Scientist: The target is a HypC/HybG/HupF family hydrogenase formation chaperone, and the binder is a helical minibinder of 71 residues.

Target: MCLAVPARIIEVKGQNAKVDFGGGVIREVNVMLVDAGVGDYVLVHAGYAIQVIDERSAEETLRLWRMILEEEAKGHPSSRNQIVK

Starting binder: SSIREEIVDVFKRYGLEDYGEMVENAIDKLVKAAGKDEKKAEEKVEAIARVFMPDSKDFRRDLLEVVERNQ

A model of the two together, with the target as the first chain:
């Protein structure tokens, strides 16, 4: 089972893109498996963009991920032992 | 069988048919590369294996065989 995290593409160079996971968390991912450009939202897994998703869905999912991370920072890491790669 | 059918068969053998659009997108990209540029097709096989079956060298090998057989 894939765990995929939404991000927004902010720069594309060849098969690589910089993506923003929110809160200034920027990482480089490979986009060879999708048709995506700057401004698009994607699901990211294993360093690859694997699907293009719409902006509203992505923003809602990112909001939920931020809430999960805030709970983890408070020492309530409900998902830590459940994350599967 | 067509190269697309051979690739789909590999995905089915490894239980990946149910991943929907993610799998369809990956198959589309691999099929397009396999007919034109073997090196790009091989790169896509590596990416697909890392994403979908990171612990299976057999999956990677089976997909590579399809690409090589159809060049």
């Amino acid at each position: 089972m894939c765990l995929a995290v939404p991000a927004r593409i902010i720069e594309v160079k060849g098969q690589n893109a910089k993506v923003d996971f929110g809160g200034g968390v920027i990482r480089e991912v490979n986009v060879m498996l999708v048709d995506a450009g700057v401004g698009d939202y994607v699901l990211v897994h294993a360093g690859y963009a694997i699907q293009v998703i719409d902006e509203r869905s992505a923003e809602e999912t990112l909001r939920l991920w931020r809430m999960i991370l805030e709970e983890e920072a408070k020492g309530h890491p409900s998902s830590r032992n459940q994350i599967v790669k | 069988s067509s190269i697309r059918e051979e690739i789909v068969d590999v995905f089915k053998r490894y239980g990946l048919e149910d991943y929907g659009e993610m799998v369809e997108n990956a198959i589309d990209k691999l099929v397009k590369a396999a007919g034109k540029d073997e090196k790009k097709a091989e790169e896509k096989v590596e990416a697909i294996a890392r994403v979908f079956m990171p612990d299976s060298k057999d999956f990677r090998r089976d997909l590579l065989e399809v690409v090589e057989r159809n060049q």

Where do they meet?

Colleague: The site spans target strand residues H45, Y48, I50, Q51 and V52, and target loop residues M1, Q15, M32, L33, V34, D35 and A46. Binder helices 2 and 3 face it. Every structure and outcome here is computed, and none is measured.

Scientist: What happens with the binder replacements K29Y, K44F and R50F?

Colleague: K29, in helix 2, lies against target L33 and V34 and forms a salt bridge with target D35. In helix 3, K44 grazes target Q15 and M32, and R50 rests on target Y48. The variant ranks far lower and has no reliable pose. Three new rings may crowd the interface, but their effects cannot be separated.

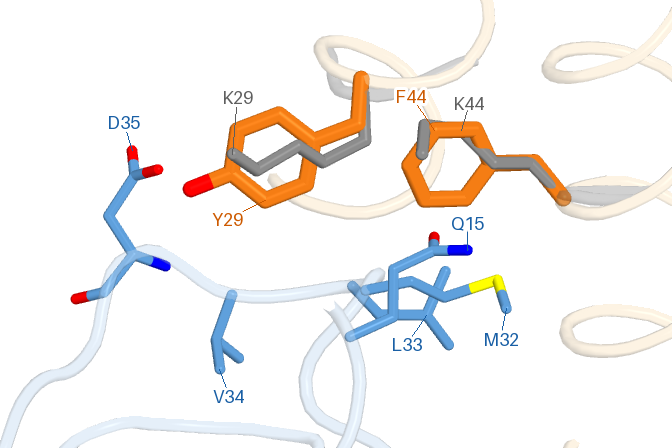
K29Y and K44F overlaid on the earlier pose near target Q15, M32, L33, V34 and D35, with old side chains gray, new ones orange and target residues blue. In every panel, a dashed line is a polar contact in that particular model; the discussion ignores those that don't recur across predictions.

Scientist: And E43L with A47L, in helix 3?

Colleague: E43 brushes target Q15 and M32, while A47 nestles among target M32, L33 and Y48. Predicted binding is greatly reduced, and the placement becomes uncertain. Leucine may be too big for the space that alanine's methyl group occupies.

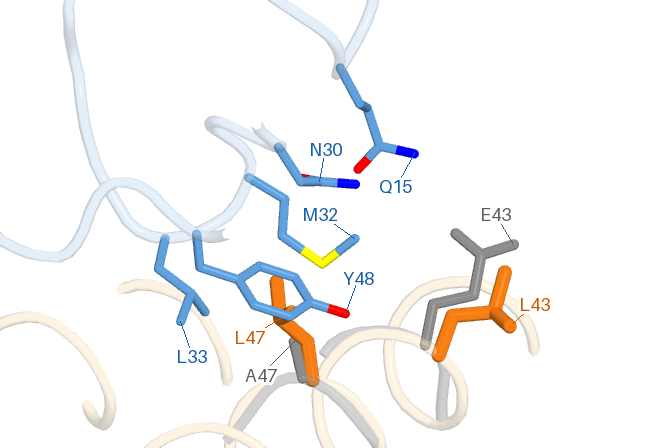
A47L and E43L overlaid on the earlier pose near target Q15, M32, L33 and Y48.

Scientist: What about E21S, M22W and N25M, in helix 2?

Colleague: E21 hydrogen-bonds to target Q51, M22 lies against target I50 and Q51, and N25 skims those two and target L33. The variant ranks far lower, without a dependable pose. Tryptophan's bulk is a plausible cause, though the altered polar groups could also matter.

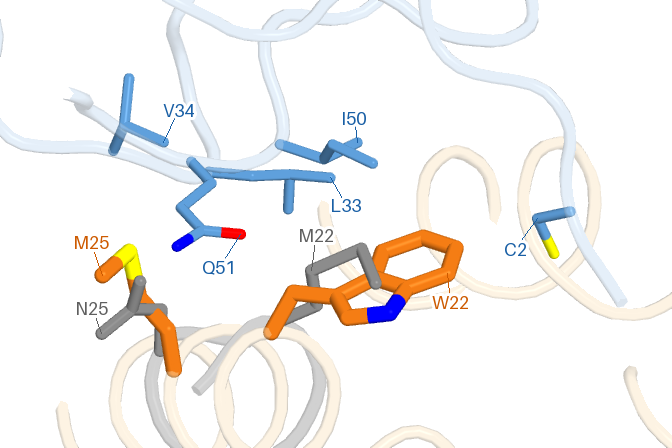
M22W and N25M near target L33, V34, I50 and Q51.

Scientist: Suppose M22W comes with A47F and V51D.

Colleague: M22 and A47 have the contacts just described, and V51 sits against target Y48 and I50. By the model, this variant is much less likely to bind, and no clear pose emerges. Two rings may overfill the interface, and burying aspartate against hydrophobic residues is generally costly.

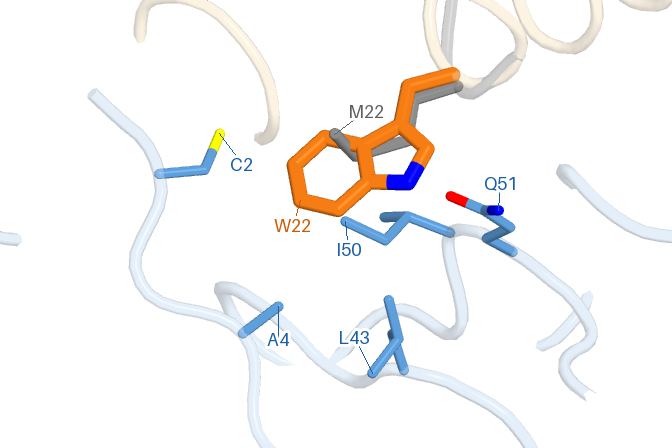
M22W overlaid on the earlier pose near target C2, A4, L43, I50 and Q51.

Scientist: How do D9N, M22A and G35E fare?

Colleague: D9 and G35 make no lasting target contact, whereas M22 meets target I50 and Q51. Predicted binding is improved, and this variant becomes the current lead. A22 keeps the contact with target I50, and N25 gains a hydrogen bond to that residue's backbone. N9 and E35 stay out of steady contact. The smaller residue at 22 may let helix 2 settle against the strand, though its contribution is not isolated.

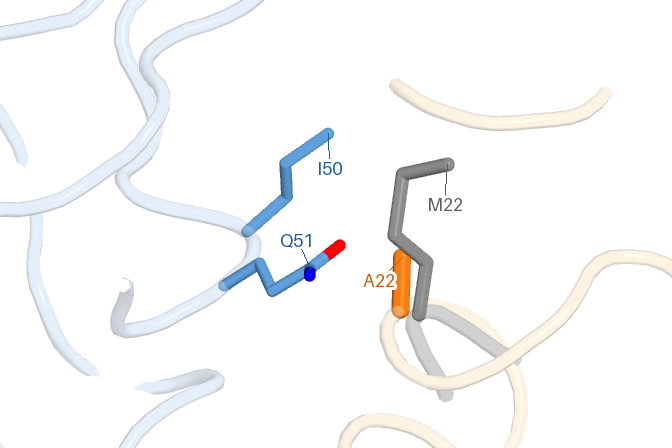
M22A beside target I50 and Q51.

Scientist: From that lead, what do K29L, K44R and A47Q do?

Colleague: K29 pairs with target D35, K44 lightly meets target Q15 and M32, and A47 fits against target M32, L33 and Y48. The variant is predicted to bind far more weakly, with no trustworthy pose. Glutamine may be too long and polar for position 47.

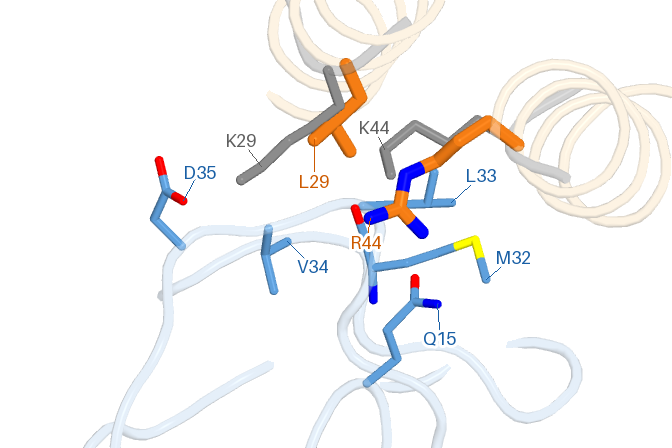
K29L and K44R overlaid on the earlier pose near target Q15, M32, L33, V34 and D35.

Scientist: And E21K, A26P and K29A?

Colleague: E21 hydrogen-bonds to target Q51, A26 grazes target L33, and K29 reaches target L33, V34 and D35. Predicted binding is essentially unchanged, so the current lead stays. K21 only brushes target Q51, while P26 and A29 rest on target L33. A22 loses its packing and N25 its hydrogen bond with target I50. Instead, N25 meets target Q51 and bonds to the backbone of target V52, and K44 bonds to the backbone of target M32. These gains may offset the losses, and the salt bridge appears dispensable here.

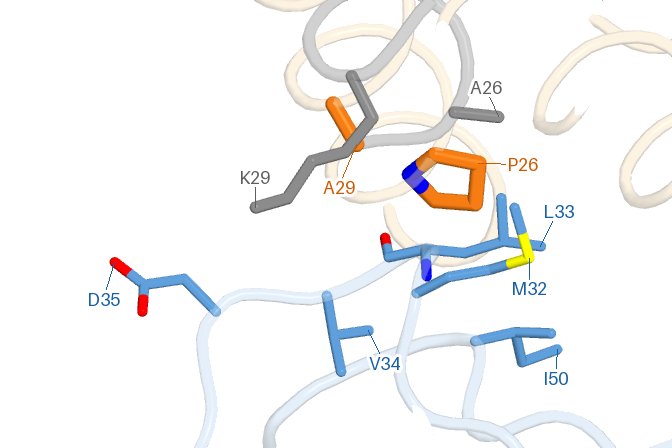
K29A and A26P near target M32, L33, V34, D35 and I50.

Scientist: What of A22W, K29I and K44F?

Colleague: A22 contacts target I50, K29 spans target L33, V34 and D35, and K44 skims target Q15 and M32. This ranks far lower and cannot be placed reliably. Tryptophan at 22 again accompanies a large drop, which suggests limited room there.

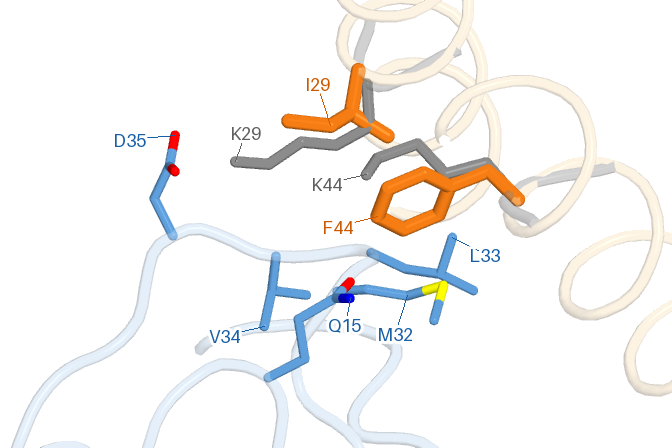
K29I and K44F overlaid on the earlier pose near target Q15, M32, L33, V34 and D35.

Scientist: How about A26Y, K29Q and A47V?

Colleague: All three original residues touch target L33, A26 only faintly. K29 also has its salt bridge, and A47 meets target M32 and Y48. Predicted binding is sharply reduced, leaving no credible pose. Even valine may be too large at 47, although tyrosine at 26 could equally obstruct the fit.

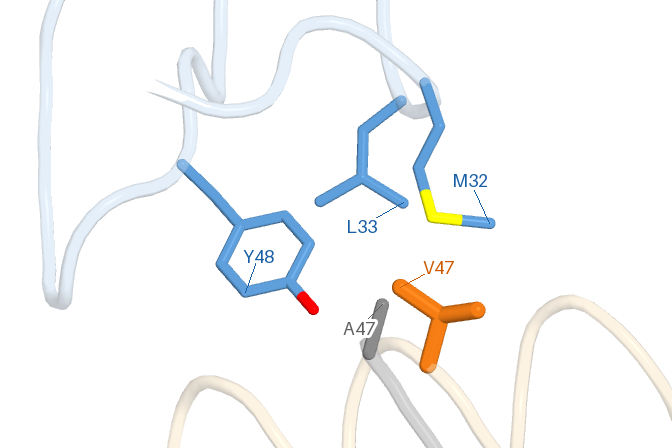
A47V among target M32, L33 and Y48.

Scientist: And A26E with A47F?

Colleague: A26 just reaches target L33, and A47 occupies the patch formed by target M32, L33 and Y48. The model makes binding much less likely and offers no firm pose. Crowding at 47 again fits, and a charge beside the target's leucine may add to the cost.

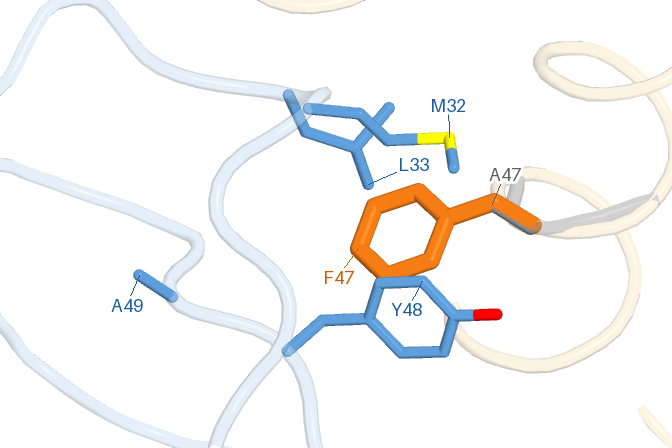
A47F overlaid on the earlier pose near target M32, L33, Y48 and A49.

Scientist: What follows from E21G, K44P and R50L?

Colleague: E21 bonds to target Q51 and K44 brushes target Q15 and M32. In the current lead, R50 only grazes target A46 and Y48. The variant ranks lower. G21 scarcely reaches target Q51 and L50 skims target Y48, while P44 and E43 settle against target M32. Glycine and proline both tend to destabilize helices, which may outweigh the added packing.

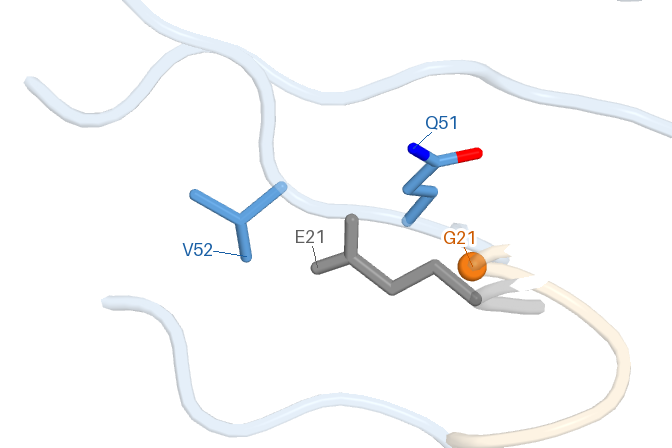
E21G near target Q51 and V52.

Scientist: What about K44Y with A49V?

Colleague: K44 has only glancing contact with target Q15 and M32, and A49 has no steady target contact. This variant ranks higher and becomes the current lead. Y44 lies against target M32 and L33, V49 remains off the interface, and the backbone of V51 gains a hydrogen bond to target H45. The ring probably covers more of the hydrophobic patch, though V49 may help indirectly. That also cautions against blaming K44F for the earlier drops.

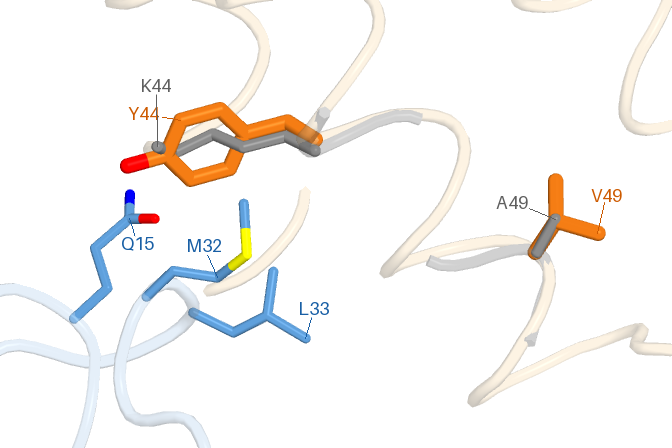
K44Y and A49V with target Q15, M32 and L33.

Scientist: On that lead, what do A47L, I48V and F52L do?

Colleague: A47 still sits among target M32, L33 and Y48, while I48 grazes target L33 and F52 grazes target M1. The variant is predicted to bind much more weakly, and its pose is unresolved. The other two replacements are fairly conservative, so enlarging 47 is the likeliest cause.

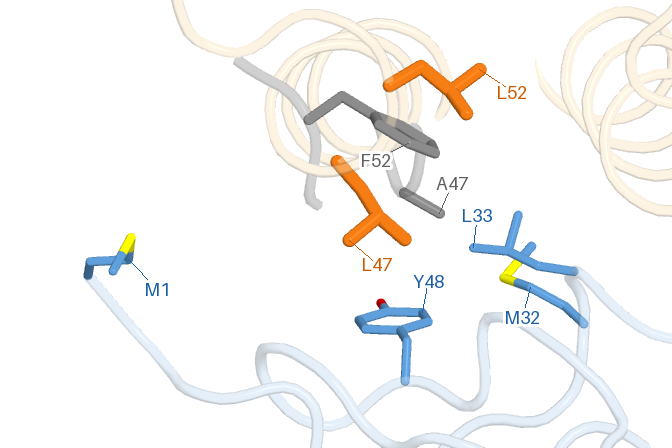
A47L and F52L near target M1, M32, L33 and Y48.

Scientist: And D18V with Y19S, in the binder's loop?

Colleague: D18 has no persistent target contact, and Y19 leans on target M1. Predicted binding is about the same, and the current lead is kept. Neither new residue engages the target steadily, while E21 regains a hydrogen bond to target Q51 that the current lead lacks. The contact with target M1 seems to be minor or compensated.

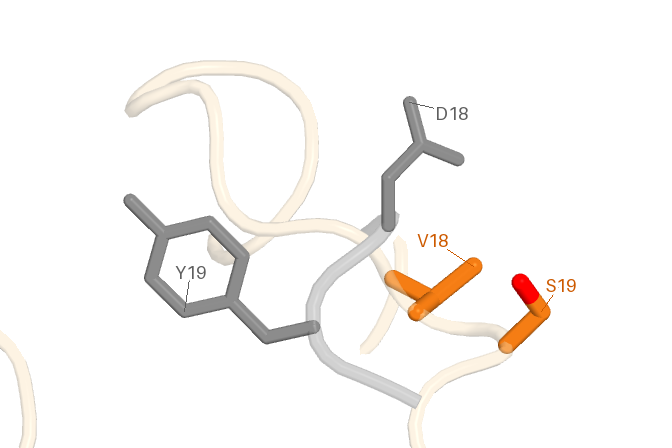
Y19S and D18V, with the old binder overlaid on the new pose and no target residue near enough to draw.

Scientist: How do G20E and R50E fare?

Colleague: G20, in the loop, has no regular target partner, and R50 rests on target Y48. The variant ranks about level, so it is not carried forward. E20 makes no steady contact, E50 still meets target Y48, and E21 bonds to target Q51. Packing at 50 may depend more on the side chain's carbon stem than on its charge.

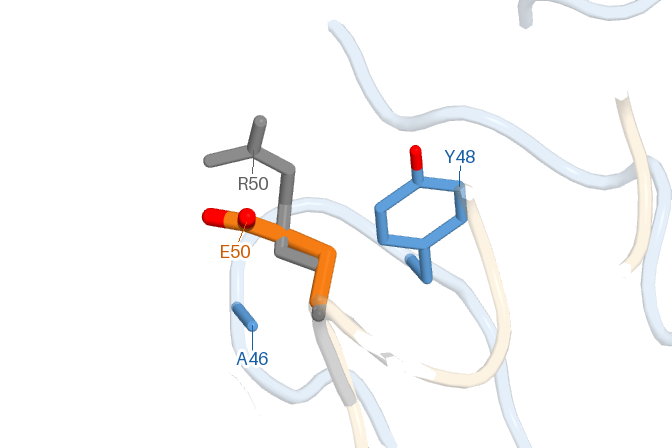
R50E beside target A46 and Y48.

Scientist: What about E5Q, Y14H and D18V?

Colleague: These positions, in helix 1 and the following loop, have no sustained target contact. Predicted binding is effectively unchanged, and the current lead stands. The new residues also stay off the interface, which probably explains the result. The bond from E21 to target Q51 reappears without evident benefit.

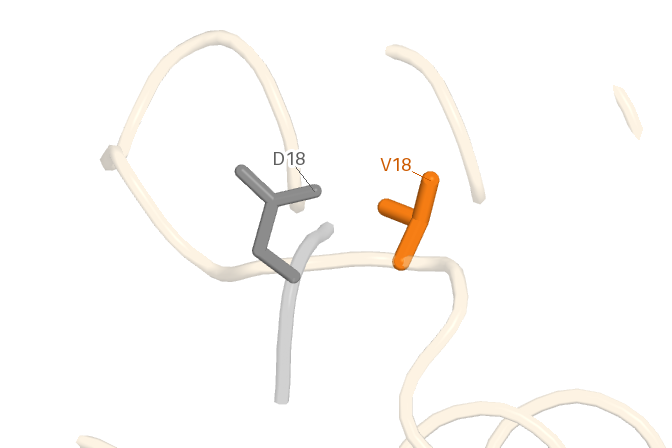
D18V, with the old binder overlaid on the new pose and no target residue within drawing range.

Scientist: Which design is best overall?

Colleague: The one carrying D9N, M22A, G35E, K44Y and A49V. It ranks far higher than the start, with a confidently predicted interface.

Final binder: SSIREEIVNVFKRYGLEDYGEAVENAIDKLVKAAEKDEKKAEEYVEAIVRVFMPDSKDFRRDLLEVVERNQ

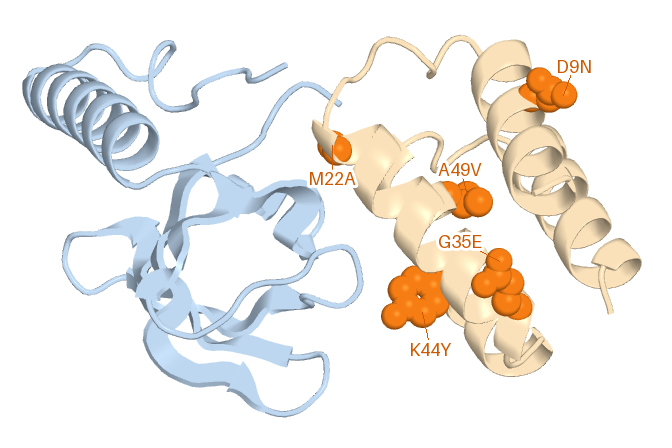
The final complex, with the target pale blue, the binder pale orange and side chains that differ from the start as orange spheres.

Scientist: So what does this target want from a binder?

Colleague: The predictions favor small side chains close against its hydrophobic surface: A47 on target M32, L33 and Y48, A22 on target I50, and V51 on target Y48 and I50. They also favor tyrosine at 44, over target M32 and L33. Hydrogen bonds link N25 to the backbone of target I50, and the backbone of V51 to target H45. The contacts of Y19, E21, K29 and R50 look more negotiable, since each residue is replaced in a variant that ranks about level.

The predictions argue against enlarging 47 or putting tryptophan at 22 and, more tentatively, against a charge at 51 or glycine at 21 together with proline at 44. Every variant combines replacements, so each of these preferences remains an inference.